# Reading a nanobody interface with an Imm51 family immunity protein

The target is an Imm51 family immunity protein from Actinomycetes, possibly a single domain of it: MVDQNALAPFVLIEQETAPGTFELVLYDGDMEEVEDTFHALNAEGHGHGWEGLAQSVVKAQMPEISNHLHFTSEAGTFVVTSNALSALQRLATVLHAAFHRRTLLHELIRNADPDLLPR

The starting binder is a nanobody of 122 residues: QVQLQESGGGLVQAGGSLRLSCAVSGSISRIHSMDWYRQAPGKQRELVASLNSRGRTYYADSVKGRFTITRDNAKNTVYLQMNSLKPEDTAVYYCHADVQLVGNTILAFRYWGQGTQVTVSS

This is the structural model for those sequences.
């Protein structure tokens, strides 16, 4: 099991109103720290941008979890919902690495599906 | 086991100021986010301001430059300073937090306060 500190600044949340439903969240204030990497590639670096990036990562690296994921991001918040906590943790591991490694983030944005992450 | 208690609402004339407070109590290991939402009559609830555990803030466009979110970590209390209030700021303001409990290192949980009324008269 991966604890919250190993995924920071991403947070795993269980839905109070729907037990067994989980969210992976990245807050707007944290997205600001790396938005320059998105902007350098003419991509939006907040909730919709991270959603497009996440969908591209799933499509390219872990397409078998795609049916478990429901993206509900807004401009101020990246959010993906699932009843499969392990699917969220697997996605979070890649996104966490990208958040902390600018070269990796740059490559993932550059290679992202342009239909999912417009630029 | 976790409770959020808002205070500081009231009636104020346009151009005035109010400060809302939200105190978080319970067996808490970490607060990942503290947020203020508002809901005007007949409107959907909207995010007004957010403060994450790293001190980073978000503000809705309608309140930027007028509202400031801050926290007192010693008291587990977040504040919303509302300046230059307008009649369109009239709403029930809700505190919201994403909270990590003592003993759960994997998942956080979402908690809501009961709300505090802010009324801005012309």
């Amino acid at each position: 099991m991966v604890d919250q500190n190993a995924l920071a600044p991403f947070v795993l949340i269980e839905q109070e109103t729907a037990p067994g439903t989980f969210e992976l969240v990245l807050y707007d204030g944290d997205m600001e720290e790396v938005e320059d990497t998105f902007h350098a590639l003419n991509a939006e670096g907040h909730g919709h941008g991270w959603e497009g990036l996440a969908q591209s990562v799933v499509k390219a690296q872990m397409p078998e979890i795609s049916n478990h994921l429901h993206f509900t991001s807004e401009a101020g918040t990246f959010v993906v919902t699932s009843n499969a906590l392990s699917a969220l943790q697997r996605l979070a591991t890649v996104l966490h690495a990208a958040f902390h490694r600018r070269t990796l983030l740059h490559e993932l944005i550059r290679n992202a599906d342009p239909d999912l992450l417009p630029r | 086991q976790v409770q959020l208690q808002e205070s500081g609402g009231g009636l104020v004339q346009a151009g005035g100021s109010l400060r809302l407070s939200c105190a978080v109590s319970g067996s808490i290991s970490r607060i990942h986010s503290m947020d203020w939402y508002r809901q005007a009559p007949g409107k959907q609830r909207e995010l007004v301001a957010s403060l994450n555990s790293r001190g980073r803030t978000y503000y809705a466009d309608s309140v930027k430059g007028r509202f400031t979110i801050t926290r007192d970590n010693a008291k587990n209390t977040v504040y919303l300073q509302m300046n230059s209030l307008k009649p369109e700021d009239t709403a029930v303001y809700y505190c919201h937090a994403d909270v990590q409990l003592v003993g759960n290192t994997i998942l956080a949980f979402r908690y809501w306060g009961q709300g505090t009324q802010v009324t801005v008269s012309s």

The site combines target strands carrying V11, L12, I13, E14 and Y27 with an acidic helical patch around D30 and E33. The binder's CDR3 loop lies along the target's L12 to E14 segment, CDR2 faces the acidic patch, and CDR1 reaches N5, V11 and Y27. Numbering runs sequentially along each chain and follows no antibody scheme.

Every structure and every change in binding here is a computer prediction, with nothing observed in an experiment. Each design makes replacements in the binder and is compared with the incumbent, the best design so far.

## 1. What does F109->M do in CDR3?

The replacement is predicted to be harmless, though no improvement, so the starting design remains the incumbent. F109 rests against the target's E14, and methionine keeps that contact while also reaching E16. Both side chains are nonpolar, which may explain the tie, since neither offers these glutamates a complementary charge.

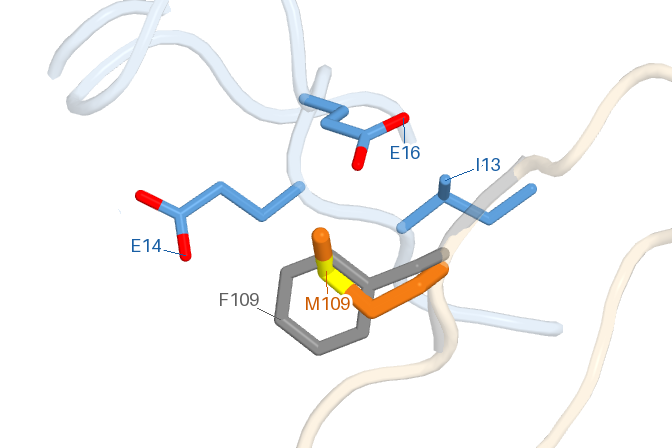
F109->M beside target I13, E14 and E16, with the old side chain gray, the new one orange and target residues blue. Each close-up shows one of several predicted models, with close polar atoms joined by dashes; a bond that most other predictions lack is treated as absent in the text.

## 2. How do L107->I and R110->L fare together?

Predicted binding is much weaker, and the pair is dropped. In the incumbent, L107 nestles among the target's L12, E14, F22 and L85, while R110 lies on I13 and forms a salt bridge with E23. The variant cannot be placed reliably on the target. Leucine cannot make that salt bridge, and isoleucine branches closer to the backbone, but their effects cannot be separated here.

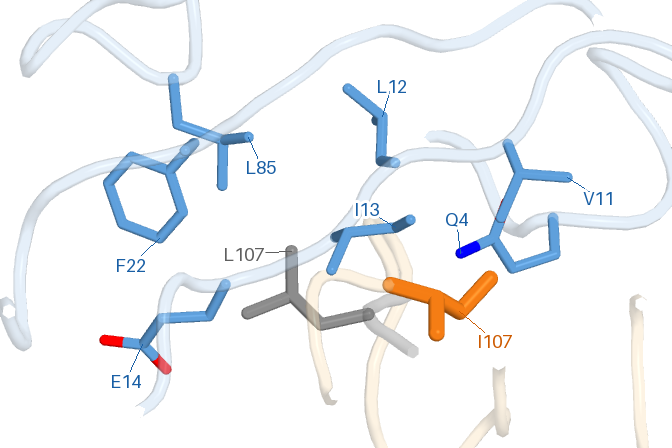
L107->I, laid onto the earlier design's pose, near target L12, E14, F22 and L85.

## 3. What follows from S33->D with A108->L?

This combination is predicted to be harmful and is set aside. The binder's S33 sits against the target's Y27, and A108 makes backbone hydrogen bonds with L12 and E14. The variant has no dependable bound structure. Aspartate may be unwelcome near an acidic surface, or leucine may crowd the paired backbones.

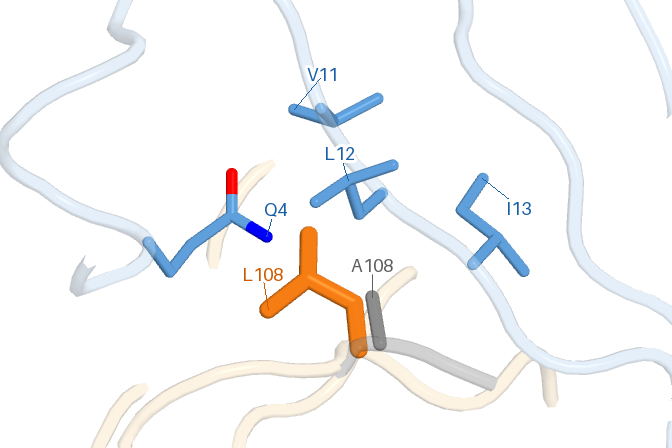
A108->L with target Q4, V11, L12 and I13.

## 4. And S33->T on its own?

Predicted binding is weaker, so serine stays. Threonine only grazes the target's Y27, and farther away the binder's D98 loses contact with I13 and its L107 with L85. Threonine is just one methyl group larger than serine, which suggests that this CDR1 position has little room and that extra bulk shifts the binder.

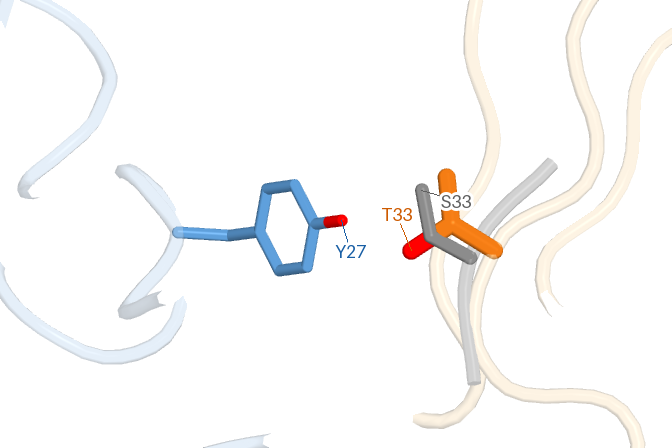
S33->T beside target Y27.

## 5. What happens with N52->R and A108->G?

The design is predicted to bind far more weakly and goes no further. N52, in CDR2, normally hydrogen-bonds to the target's D30, but the variant's position on the target is uncertain. Arginine suits an acid in charge, yet may be too long here. Glycine can still make backbone hydrogen bonds, but might loosen the strand that A108 helps form.

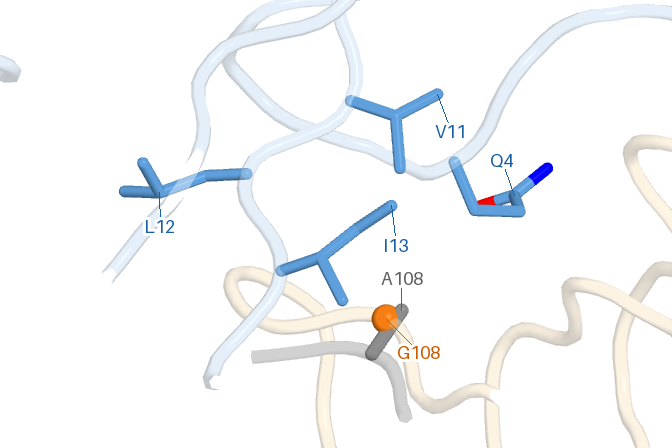
A108->G with target Q4, V11, L12 and I13.

## 6. How does S33->I combine with A108->L?

The pair is predicted to be very harmful, and the incumbent stands. No trustworthy complex emerges to show what becomes of the contacts with the target's Y27, L12 and E14. Design 3 shares A108->L and suffers less, so isoleucine seems a poorer fit than aspartate at binder position 33, perhaps because of its branched bulk.

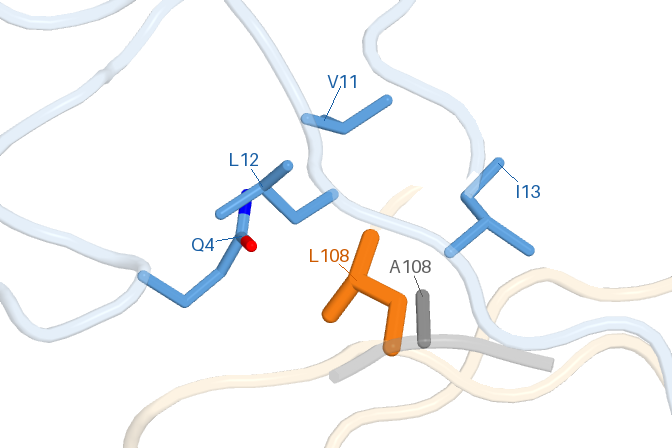
A108->L near target Q4, V11, L12 and I13.

## 7. What is the effect of D98->W?

Predicted binding becomes much weaker, so the replacement is discarded. D98, in CDR3, touches the target's I13 and Y27 and hydrogen-bonds to the tyrosine. With tryptophan, no convincing bound arrangement is found. The neighborhood is largely hydrophobic, so the likely difficulty is fitting such a large, rigid ring system into it.

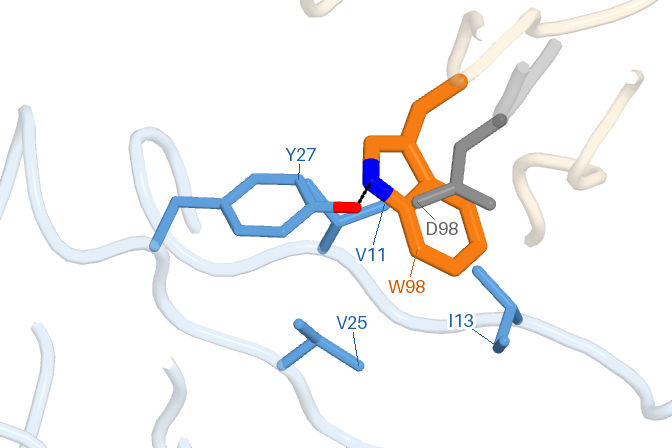
D98->W among target V11, I13, V25 and Y27.

## 8. What about D98->I with F109->R?

Together they are predicted to be helpful, and this design becomes the incumbent. I98 keeps the contacts with the target's I13 and Y27 but gives up the hydrogen bond, and the binder's D35 now bonds to Y27 instead. R109 forms a salt bridge with E14, which phenylalanine merely touched. The framework residue L47 also gains contact with the target's G76.

Both replacements make chemical sense, as one removes a charge from a greasy patch and the other puts a positive charge beside an acid. This design alone cannot divide the credit.

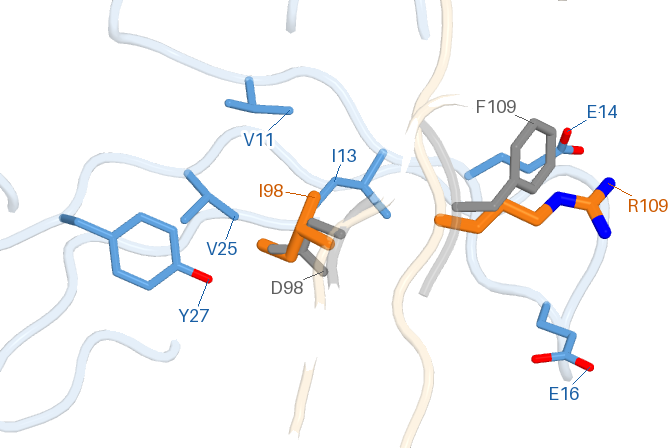
D98->I and F109->R with target I13, E14, E16, V25 and Y27.

## 9. Where do S50->L, R56->Y and R110->Y lead?

The set is predicted to be harmless overall, but it does not displace the incumbent. S50 brushes the target's Y27, whereas leucine finds no lasting partner. Y56 stays against G29 but loses arginine's salt bridge with E33. Y110 still lies on I13 and E23, trading a salt bridge for a hydrogen bond. The binder's S33 and D35 lose their interactions with Y27, and L47 leaves G76. An even result may hide gains and losses that cancel.

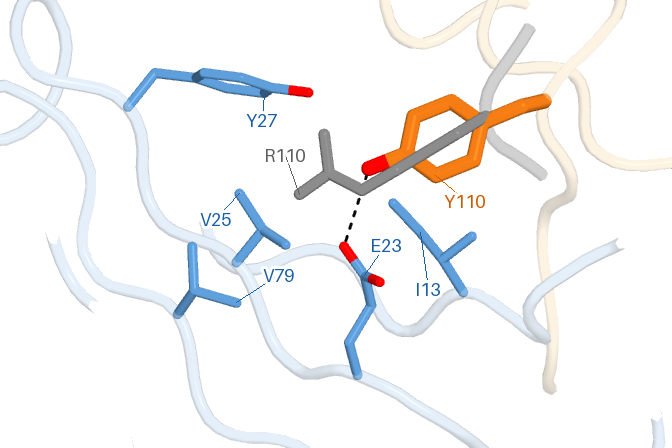
R110->Y with target I13, E23, V25, Y27 and V79.

## 10. Does I106->L change anything?

Predicted binding is essentially unchanged, and isoleucine is retained. The side chain moves its contact from the target's M1 to V2 and L12, while the backbone hydrogen bond to Q4 persists. That bond needs no particular side chain, which may be why the two isomers serve equally well.

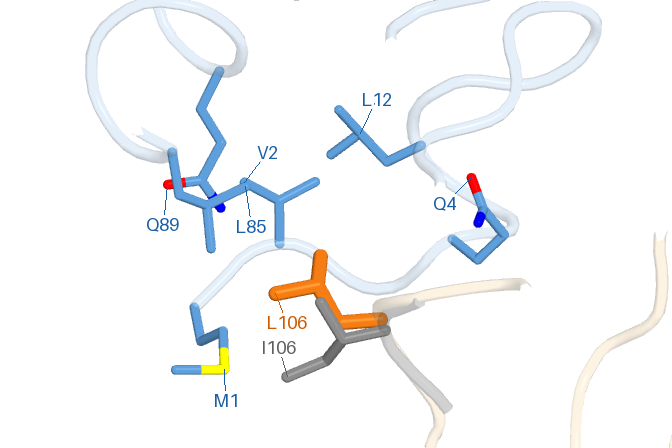
I106->L near target M1, V2, Q4 and L12.

## 11. How do T57->D, I98->F and T105->Y play out?

The trio is predicted to be harmful and is not kept. F98 reaches the target's V11 and V25 as well as I13 and Y27, but Y105 loses threonine's backbone pairing with Q4. D57, like threonine, hardly meets the target, though it adds negative charge near the acidic patch. The binder's L47 and Y58 also leave G76, and R56 leaves G29. Broader contact at one position does not guarantee a better interface.

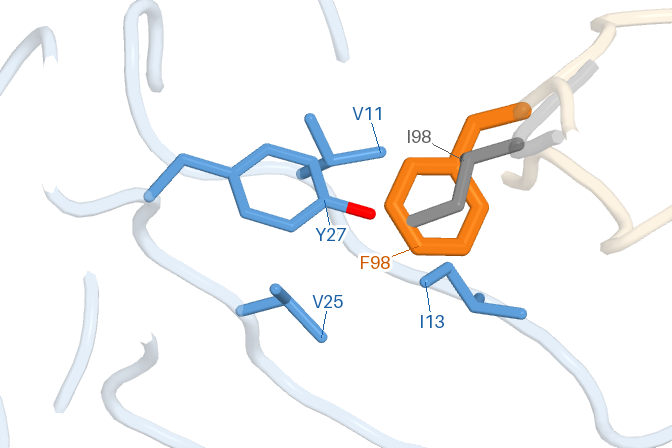
I98->F among target V11, I13, V25 and Y27.

## 12. What does R56->Y do by itself?

Alone, it gives weaker predicted binding, so arginine stays. Tyrosine keeps the contact with the target's G29 but loses the salt bridge to E33. As in design 9, the binder's S33 and D35 lose their hold on Y27, and L47 on G76, so those losses seem to follow from this replacement. The comparison also suggests that S50->L, R110->Y or both compensate in that earlier design.

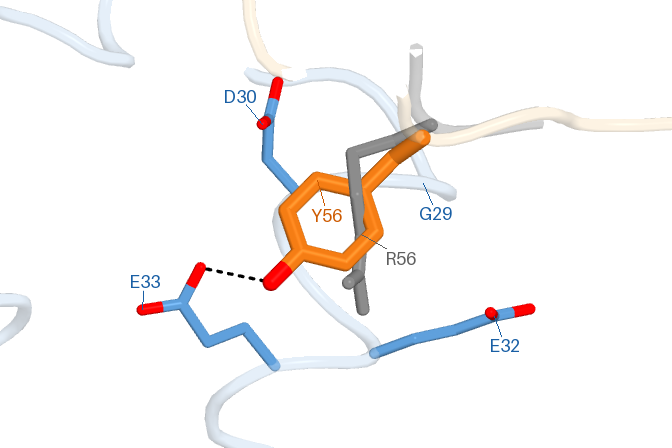
R56->Y beside target G29, D30, E32 and E33.

## 13. What comes of S33->G?

Predicted binding is much stronger, making this the new incumbent. Glycine has only slight contact with the target's Y27, but the binder's S50 and N52 now close against that ring, and L47 gains a backbone hydrogen bond to E74. The design improves even though R56 loses its salt bridge with E33.

Removing the side chain probably lets the neighboring surface settle around Y27. That reading fits the poorer designs carrying threonine, aspartate or isoleucine here, all larger than serine.

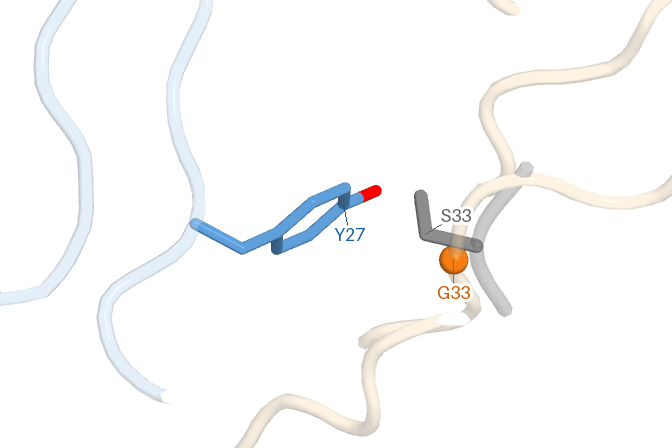
S33->G beside target Y27.

## 14. What if R109->F restores the original residue?

The reversal is predicted to be harmful, and R109 is kept. In the current incumbent, arginine forms salt bridges with the target's E14 and E16. Phenylalanine touches both but cannot pair with their charges, and the binder's R54 also loses its bridge to D30. This isolates a contribution from arginine and, with the methionine of design 1, suggests that charge matters more here than nonpolar contact.

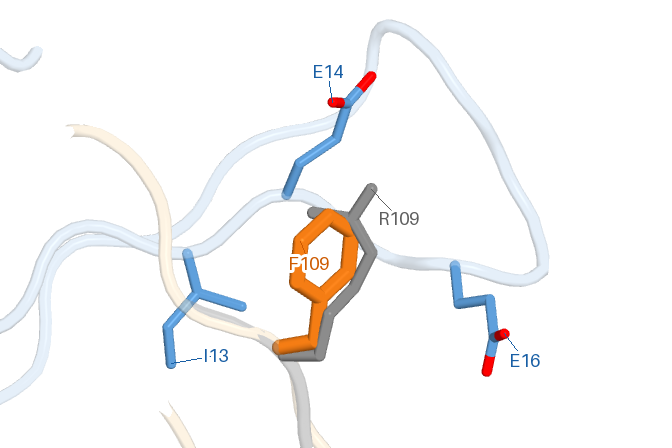
R109->F with target I13, E14 and E16.

## 15. How do R54->K, L107->M and Y111->K perform?

This set is predicted to be helpful and becomes the incumbent. K54 keeps the salt bridge to the target's E33 but not the one to D30. M107 holds leucine's contacts with L12, E14 and F22 and regains L85. K111 forms a salt bridge with E16, which tyrosine scarcely reached. Meanwhile the binder's I98 gains V25, and R109 loses its bridge to E14. The new charge pair is a plausible source of the gain, but no replacement is tested alone.

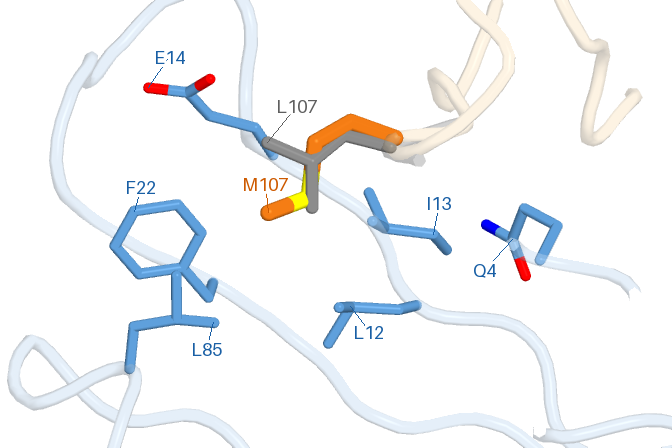
L107->M among target L12, E14, F22 and L85.

## 16. What is the result of M107->G?

The replacement is predicted to be harmless, and with no gain the incumbent keeps methionine. Glycine gives up the snug fit against the target's L12, E14, F22 and L85. The binder's T105 and I106 lose their backbone bonds to Q4 and I98 leaves V25, although Q100 gains a hydrogen bond to Q4. The contacts do not explain why so much loss costs so little.

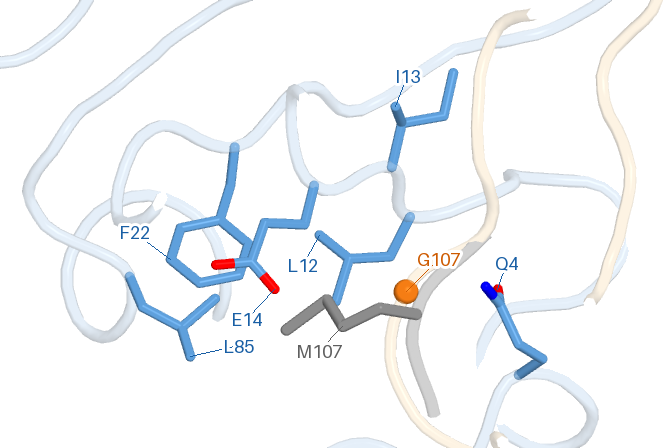
M107->G with target Q4, L12, E14, F22 and L85.

## 17. What do S50->W, N52->F and R110->N bring?

Predicted binding is far weaker, and all three are discarded. In the incumbent, S50 and N52 flank the target's Y27, N52 hydrogen-bonds to D30, and R110 pairs with E23. The variant has no reliable placement. Large rings could crowd Y27, and asparagine is short and uncharged, but the blame cannot be assigned to any one replacement.

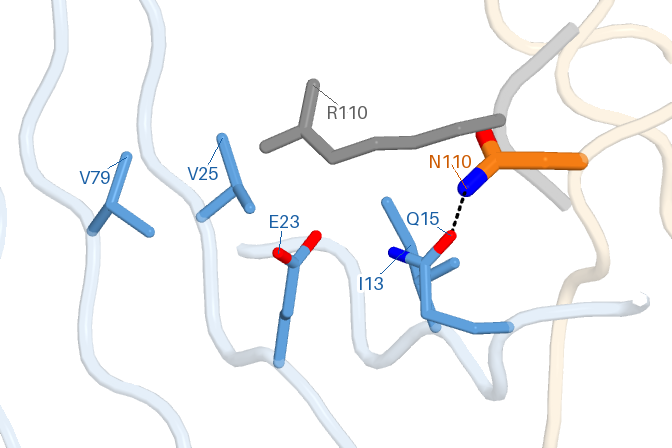
R110->N near target I13, Q15, E23, V25 and V79.

## What does this target want from a binder?

The best design overall is design 15, which carries S33->G, R54->K, D98->I, L107->M, F109->R and Y111->K. Its modelled interface is confident, and its predicted binding is much stronger than that of the start.

Its sequence is: QVQLQESGGGLVQAGGSLRLSCAVSGSISRIHGMDWYRQAPGKQRELVASLNSKGRTYYADSVKGRFTITRDNAKNTVYLQMNSLKPEDTAVYYCHAIVQLVGNTIMARRKWGQGTQVTVSS

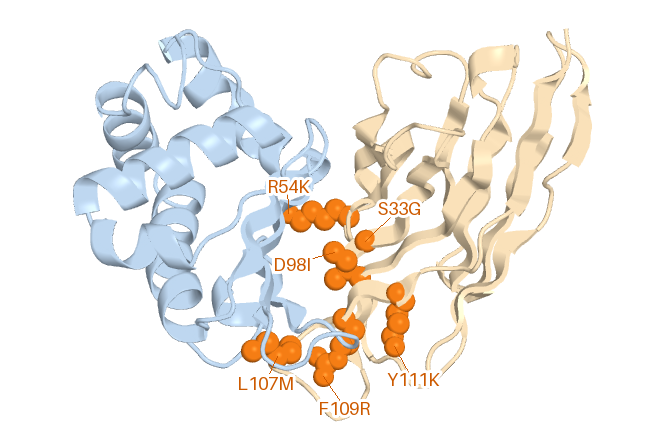
The final complex, with the target pale blue, the binder pale orange and side chains that differ from the start as orange spheres.

The predictions favor leaving room around the target's Y27. Glycine at binder position 33 gives the clearest single gain, with D35, S50 and N52 meeting the ring. Beside them, position 98 does well with a medium-sized hydrophobic side chain, isoleucine, against the target's I13, V25 and Y27.

They also favor positive side chains facing the target's acids: binder K54 and R56 toward E33, R109 and K111 toward the E14 and E16 region, and R110 toward E23. Single replacements support arginine at 56 and 109, while tyrosine appears acceptable at 110.

CDR3 holds on through its backbone too, with T105 and I106 bonding to the target's Q4 and A108 to L12 and E14. The side chains at 106 and 107 allow some latitude. Alanine is the safer choice at 108, though its alternatives appear only in combinations.

The predictions argue against enlarging binder position 33, placing tryptophan at 98, and exchanging the arginines at 56 or 109 for aromatic rings. More tentatively, they discourage large side chains at 52 and tryptophan at 50, where the binder closes around the target's Y27.